Substitutions in a nanobody designed against ribosomal protein uS15

Target, small ribosomal subunit protein uS15: MDQSERSAVIEEYRTHEGDSGSSEVQIALLTARIAELTEHLREHKHDHSSRRGLLKMVGQRRRLLNYLNSEDVNRYREIISKLGLRK

Starting nanobody (VHH): EVQLVESGGGVVQPGGSLRLSCAASGFTVKLALTYWYRQAAGIERELIASINVFGKTKYVDSVKGRFTISRDNSENTMYLQMNSLRAEDTGLYYCAALAQTSVDSPPHDYWGQGTLVTVSS

Computed backbone of the complex, before any changes:
Amino acid sequence: MDQSERSAVIEEYRTHEGDSGSSEVQIALLTARIAELTEHLREHKHDHSSRRGLLKMVGQRRRLLNYLNSEDVNRYREIISKLGLRK
Amino acid sequence: EVQLVESGGGVVQPGGSLRLSCAASGFTVKLALTYWYRQAAGIERELIASINVFGKTKYVDSVKGRFTISRDNSENTMYLQMNSLRAEDTGLYYCAALAQTSVDSPPHDYWGQGTLVTVSS
């Protein structure tokens, strides 16, 4: 993910102008990285290091979502809906 | 539930054009790797075009310059514009997505039912 791609994700999911580190932004960045790495693995099926990294990022995103759900269920529901994810 | 529904197939003369649509539900096309395959009779499916989460497109050489993959994120729909069609392009066209649908697992592959394209002289 290059800098312009990263900035576009931050812009779309930020919770206010200047937000680059909220739970929503971090979850969205992980979601974009998961998609990117999954595309890579379609072409490199035996890259076990990258497959391990993919599973780690899925776990990281799940923990952030669980944290957000415990802090503010409405924010959790909103980001889940935007991303199309289900528990 | 996840669904991909293709439409826009039909019969066309060589040199003609068709626009295929793929309406998605149950996931967000913006955050998926989406792509078109085609299958001629008696042959394995061939990946012909893809568009990734950042909008980067890839094409197989046989369709490059003639086919354009695109998406409309507000309609949650993917398209394949096919120009300068040839007899060799005849086949069943499938849309597909590698999509994120679960907090607990990596992305999964989903497939449509296919739409038939016939290019006949």
């Amino acid at each position: 993910m290059d800098q312009s791609e990263r900035s576009a994700v931050i812009e779309e999911y930020r919770t206010h102008e200047g937000d680059s580190g909220s739970s929503e932004v971090q979850i969205a960045l992980l979601t974009a990285r998961i998609a990117e790495l999954t595309e890579h693995l379609r072409e490199h099926k035996h890259d076990h290091s990258s497959r391990r990294g993919l599973l780690k990022m899925v776990g990281q995103r799940r923990r952030l979502l669980n944290y957000l759900n415990s802090e503010d269920v409405n924010r959790y529901r909103e980001i889940i809906s935007k991303l199309g994810l289900r528990k | 539930e996840v669904q991909l529904v293709e439409s826009g197939g039909g019969v066309v003369q060589p040199g003609g054009s068709l626009r295929l649509s793929c309406a998605a539900s149950g996931f967000t096309v913006k955050l998926a790797l989406t792509y078109w395959y085609r299958q001629a009779a008696g042959i394995e499916r061939e990946l012909i075009a893809s568009i990734n989460v950042f909008g980067k497109t890839k094409y197989v050489d046989s369709v490059k310059g003639r086919f354009t993959i695109s998406r409309d994120n507000s309609e949650n729909t993917m398209y394949l514009q096919m120009n300068s069609l040839r007899a060799e392009d005849t086949g069943l066209y499938y849309c597909a997505a590698l999509a994120q649908t679960s907090v607990d697992s990596p992305p999964h592959d989903y497939w449509g039912q296919g739409t038939l394209v016939t290019v006949s002289s």

The site comprised several target helices and the C-terminal tail. In the starting design, CDR1 met target Glu12, Thr31, Glu39, Arg42 and Leu83, while CDR2 covered the target's N-terminus and the helix carrying Ala35 and Glu39. CDR3 ran from target Ile34 and Thr38 to the tail, pairing with the backbone of Arg86. Residues were numbered sequentially, not by an antibody scheme.

All structures and binding effects were computed, and are presumably reasonable estimates rather than measurements. Each variant was made from, and compared with, the incumbent (the best design so far).

1. The L31W variant was assessed, and its predicted binding was stronger than that of the starting design. In CDR1, Leu31 had packed against target Thr31 and Leu83. Tryptophan kept both, reached Val9, Tyr13 and Ala32, and hydrogen-bonded to Tyr13, suggesting that its broad ring filled this patch better. Binder Thr28 also gained hydrogen bonds to the target backbone at Lys82, Leu83 and Gly84. L31W was carried forward.

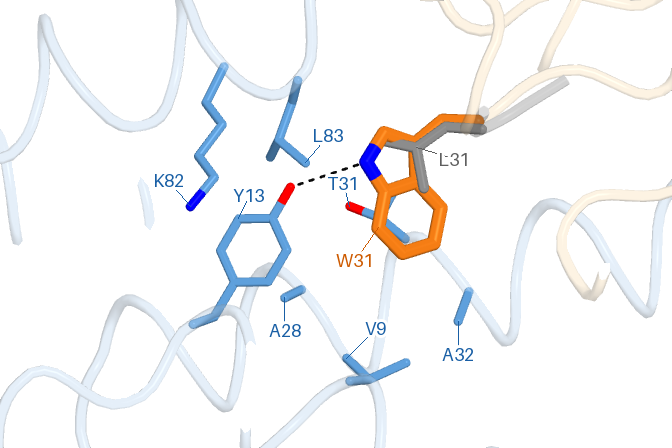
L31W near target Val9, Tyr13, Thr31, Ala32 and Leu83, with the old side chain gray, the new one orange and target residues blue. Here and below, any dashes link polar atoms that lie close in one sampled model; the description keeps to bonds found in a majority of the models.

2. Under T101P, the modelled interface became far weaker. This CDR3 position retained its backbone hydrogen bond with target Arg86, and only the bond from binder Thr28 to target Lys82 disappeared. The contacts did not explain so large a drop, although proline's rigid ring may have strained the loop.

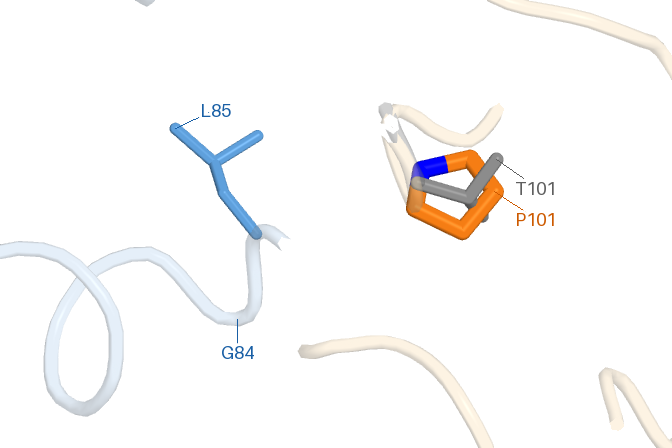
T101P beside target Gly84 and Leu85.

3. K56R probably left the nanobody binding about as tightly, according to the prediction. In CDR2, Lys56 had only grazed target Glu5, whereas arginine formed salt bridges with Asp2 and Glu5. Competition from water may have made these ion pairs worth little. Lys56 was retained.

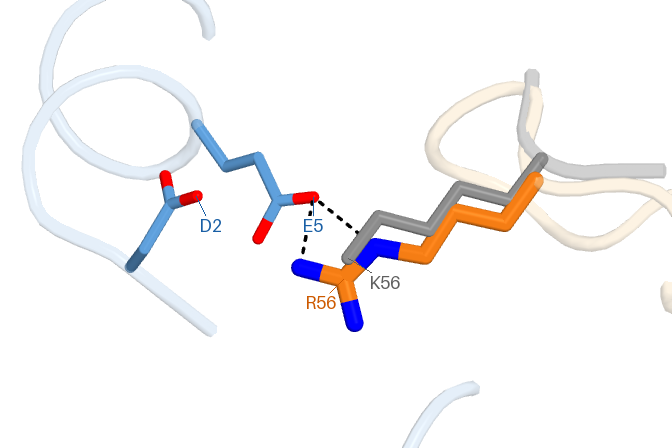
K56R with target Asp2 and Glu5.

4. L33I against the incumbent was a tie in predicted binding. Both isomers rested on target Glu39, so moving the branch point of this CDR1 side chain apparently mattered little. Leu33 stayed.

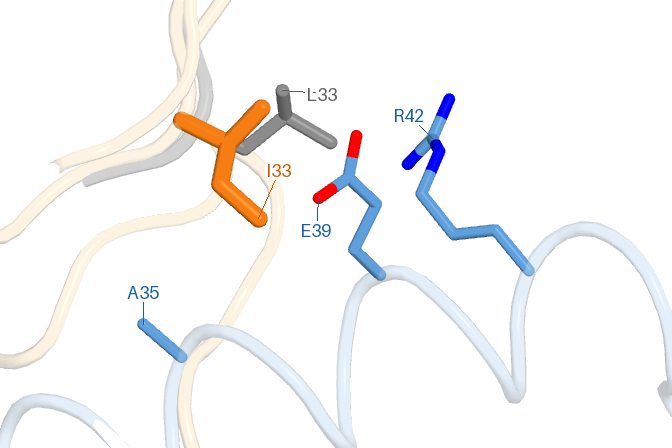
L33I near target Ala35, Glu39 and Arg42.

5. V103T was computed to be neutral for binding and was not kept. Like valine, the similarly shaped threonine lay against target Leu65, Leu85 and Lys87. It stopped packing against Arg86 but preserved the backbone hydrogen bond between CDR3 and that residue.

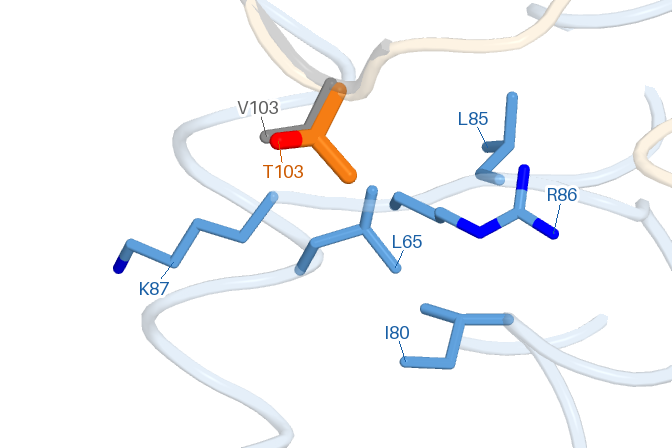
V103T among target Leu65, Leu85, Arg86 and Lys87.

6. For the L33K variant, predicted binding was on par with the incumbent's. Lysine kept leucine's contact with target Glu39 and added a salt bridge to it. However, binder Asn52 lost its hydrogen bond to Glu39, and binder Tyr35 and Tyr37 lost contacts with target Arg42. Gains and losses may have cancelled, and the incumbent stood.

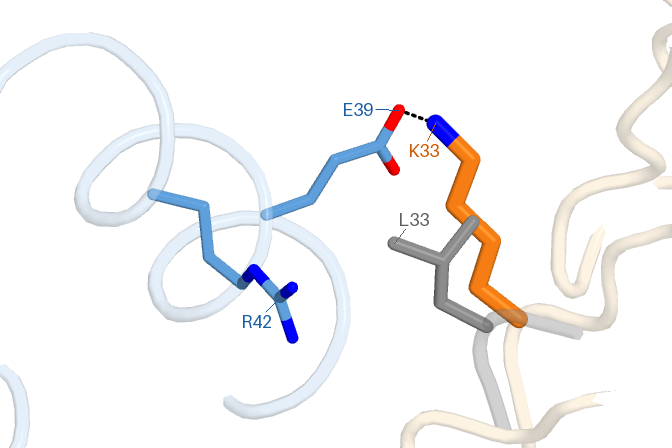
L33K beside target Glu39 and Arg42.

7. Under Q100N, the interface was predicted to weaken. Gln100 in CDR3 had packed against target Ile34 and hydrogen-bonded to Arg61 and the Thr31 backbone. Asparagine, one methylene shorter, kept only the Arg61 bond, presumably for lack of reach. Binder Thr28 also lost its bonds to target Lys82 and Leu83.

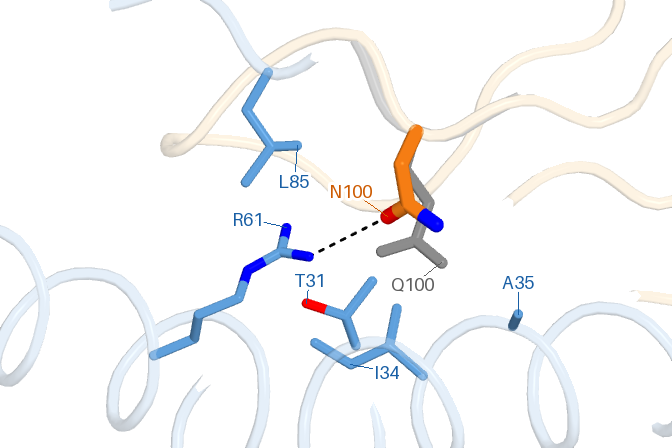
Q100N with target Thr31, Ile34 and Arg61.

8. P107A probably left the nanobody binding less tightly, as modelled. The proline ring in CDR3 had sat against target Ile34 and Thr38, whereas alanine scarcely reached Thr38. Lost nonpolar packing, perhaps with a more flexible loop, was the likely cost.

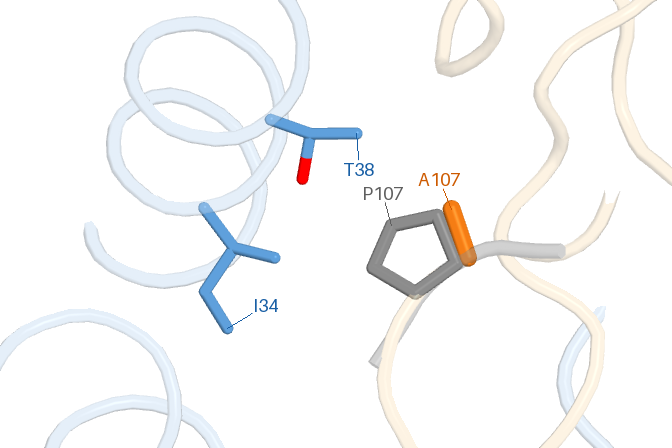
P107A beside target Ile34 and Thr38.

9. S105M and the incumbent tied in computed binding. Despite its length, methionine only brushed target Val58, as serine had. Nearby in CDR3, Val103 exchanged contact with target Leu85 for Arg62. Ser105 was retained.

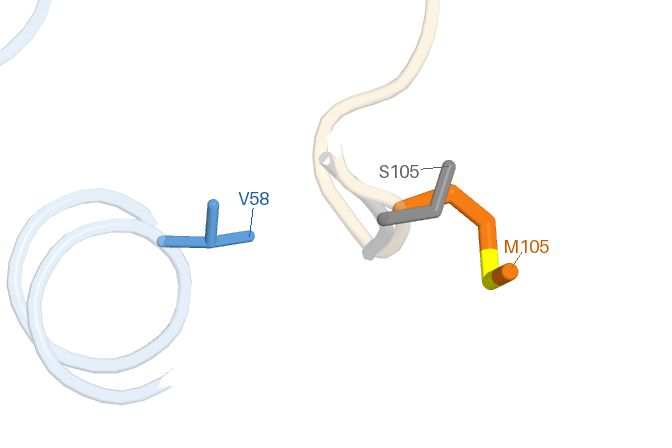
S105M near target Val58.

10. T34M was predicted to be favorable for binding. Neither residue at this CDR1 position made lasting contact with the target. Binder Leu33 gained packing against target Thr38, while binder Thr28 lost its hydrogen bonds to the target backbone. Methionine may have adjusted the loop from within the nanobody, but the contacts did not establish a cause. T34M joined L31W in the incumbent.

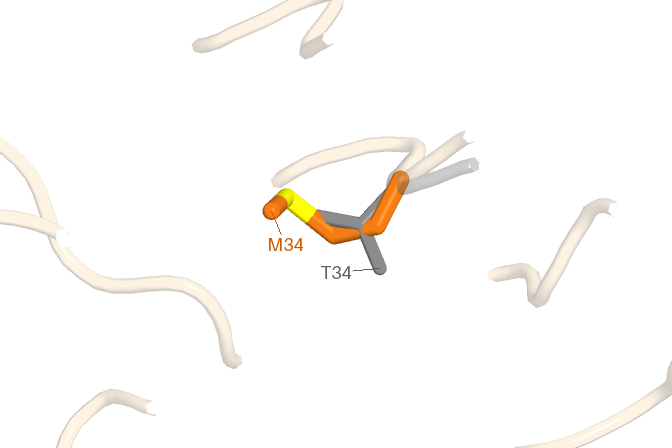
T34M, with no target residue close enough to be drawn.

11. When the W31K variant was assessed, its predicted binding was weaker than the incumbent's. Lysine still hydrogen-bonded to target Tyr13, and added a bond to the Lys82 backbone and a salt bridge to Glu12. It gave up tryptophan's packing against Tyr13, Thr31, Ala32 and Leu83, and binder Lys30 lost its own bridge to Glu12. Polar contacts seemed a poor replacement for the ring.

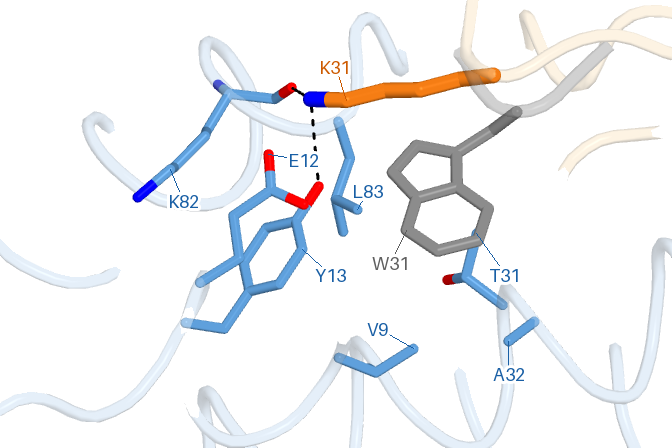
W31K among target Glu12, Tyr13, Thr31, Ala32, Lys82 and Leu83.

12. Under F54A, the computed interface became weaker. Phe54 in CDR2 had covered target Met1, Glu5 and Ala32, while alanine made only glancing contact with Glu5. Binder Thr28 regained its bonds to the target backbone, which apparently could not offset the missing aromatic surface.

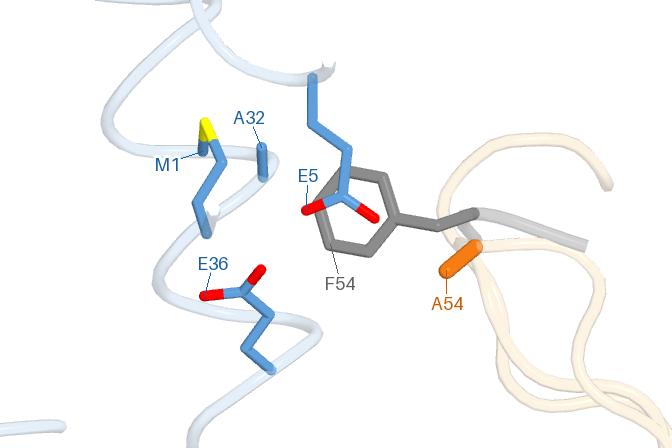
F54A near target Met1, Glu5, Ala32 and Glu36.

13. Y35K was expected to leave the nanobody binding about as tightly. Tyr35 in CDR1 had packed against and hydrogen-bonded to target Arg42, whereas lysine found no stable partner. Binder Tyr37 and Asn52 lost hydrogen bonds to target Arg42 and Glu39, respectively, and binder Leu33 left target Thr38. Either these contacts contributed little, or the renewed bonds from binder Thr28 to the target backbone compensated. Tyr35 stayed.

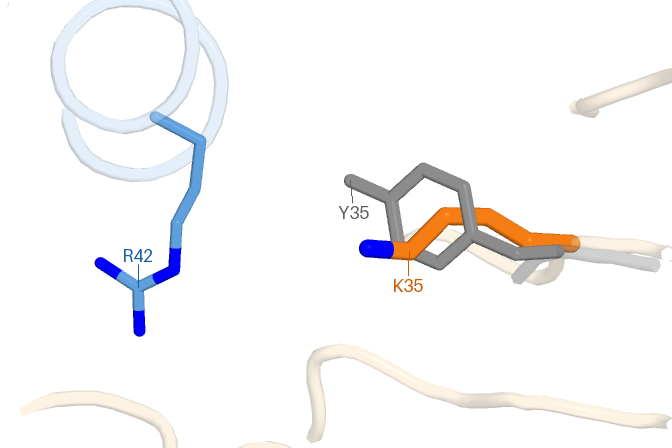
Y35K beside target Arg42.

14. D104I versus the incumbent was a draw in predicted binding. Asp104 in CDR3 had skimmed target Val58, Arg62 and Lys87, and isoleucine skimmed only the first two. The position seemed too loosely engaged for its charge to matter, and the substitution was dropped.

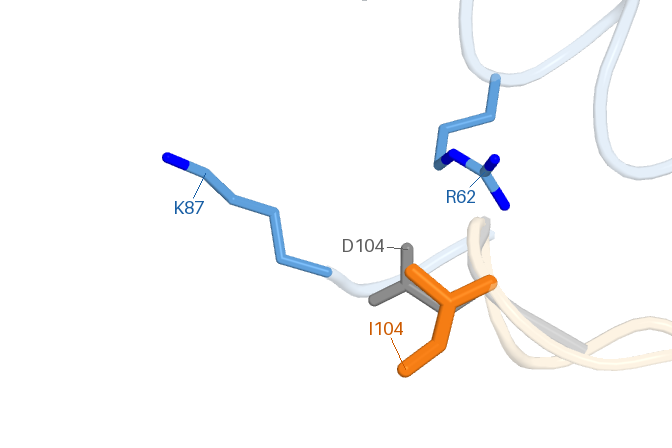
D104I near target Arg62 and Lys87.

15. W31I was unfavorable for modelled binding. Isoleucine touched target Thr31 and Leu83, like the original leucine, but lost tryptophan's contacts with Tyr13 and Ala32. Binder Thr28 recovered a bond to target Leu83. Hydrophobic character alone therefore appeared insufficient at binder position 31.

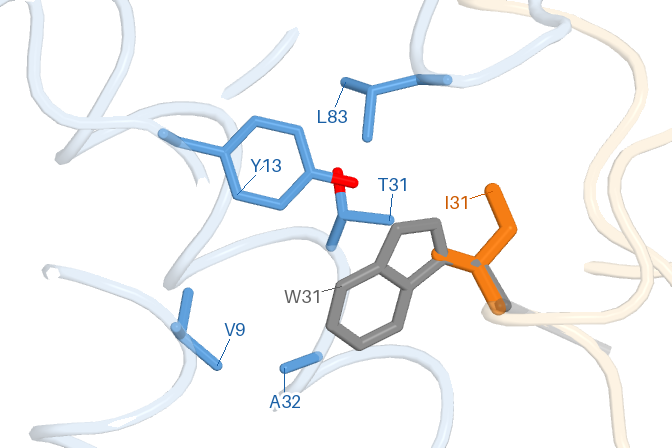
W31I among target Tyr13, Thr31, Ala32 and Leu83.

16. The K30R variant showed stronger predicted binding than the incumbent. Arginine preserved the salt bridge from CDR1 to target Glu12, though not lysine's packing against it, and binder Trp31 lost contact with target Leu83. The guanidinium group may have paired better with the carboxylate, but no new contact accounted for the gain. K30R was carried forward.

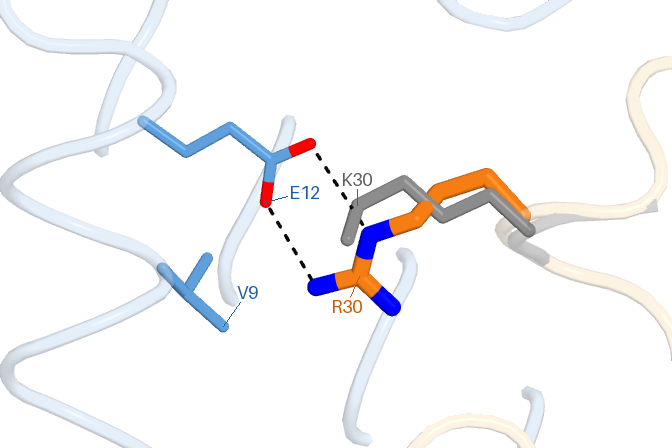
K30R with target Val9 and Glu12.

17. Under V103Q, the predicted interface became neither stronger nor weaker. Glutamine kept valine's packing against target Leu65, Arg86 and Lys87, and traded Leu85 for a hydrogen bond to Tyr76. As with threonine, the backbone bond to Arg86 persisted, which may explain the tolerance. Val103 was retained.

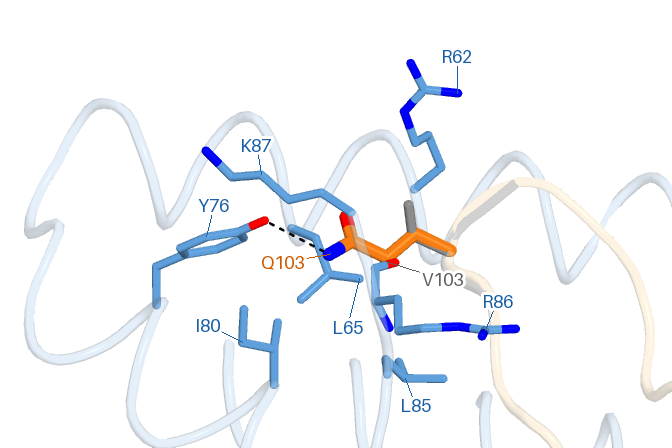
V103Q among target Leu65, Tyr76, Leu85, Arg86 and Lys87.

18. Q100M probably left binding about as tight, by prediction, and was not adopted. Methionine lacked glutamine's hydrogen bonds to target Thr31 and Arg61 but packed along Thr31, Ile34 and Ala35. Binder Trp31 and Phe54 regained target Leu83 and Ala32, respectively, and binder Lys56 formed a salt bridge with target Glu5. Together with Q100N, this suggested that reach mattered more here than the amide.

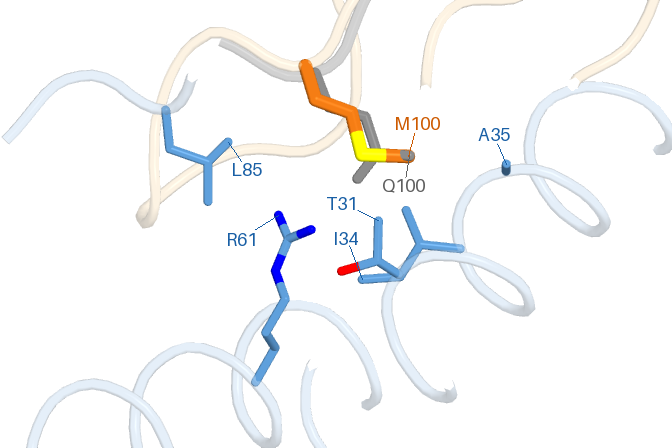
Q100M with target Thr31, Ile34, Ala35 and Arg61.

The best design combined K30R, L31W and T34M. Its predicted binding was far better than that of the start, and its interface was modelled with confidence.

Final sequence: EVQLVESGGGVVQPGGSLRLSCAASGFTVRWALMYWYRQAAGIERELIASINVFGKTKYVDSVKGRFTISRDNSENTMYLQMNSLRAEDTGLYYCAALAQTSVDSPPHDYWGQGTLVTVSS

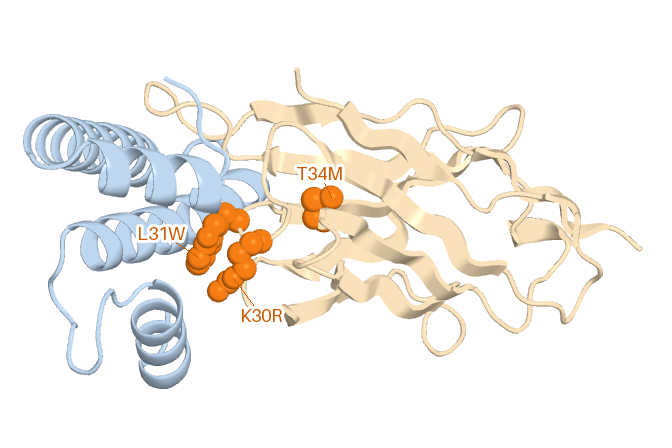
The final complex, with the target pale blue, the binder pale orange and the side chains of K30R, L31W and T34M as orange spheres.

Overall, the predictions favored broad packing against the target helices. On the binder, this meant tryptophan at 31 against target Tyr13, Thr31 and Ala32, phenylalanine at 54 over target Met1 and Glu5, and proline at 107 on target Ile34 and Thr38. Binder position 100 did best with a side chain long enough to reach target Ile34, either glutamine or methionine. Arginine was preferred to lysine at 30, opposite target Glu12, and methionine to threonine at 34, apparently indirectly.

Backbone pairing with target Arg86 persisted through changes at binder positions 101 and 103. The substitutions tried at binder positions 33, 35, 56, 103, 104 and 105 made little predicted difference, even when they added salt bridges. The predictions disfavored smaller or charged replacements for binder Trp31, alanine at 54 or 107, asparagine at 100 and, most strongly, proline at 101.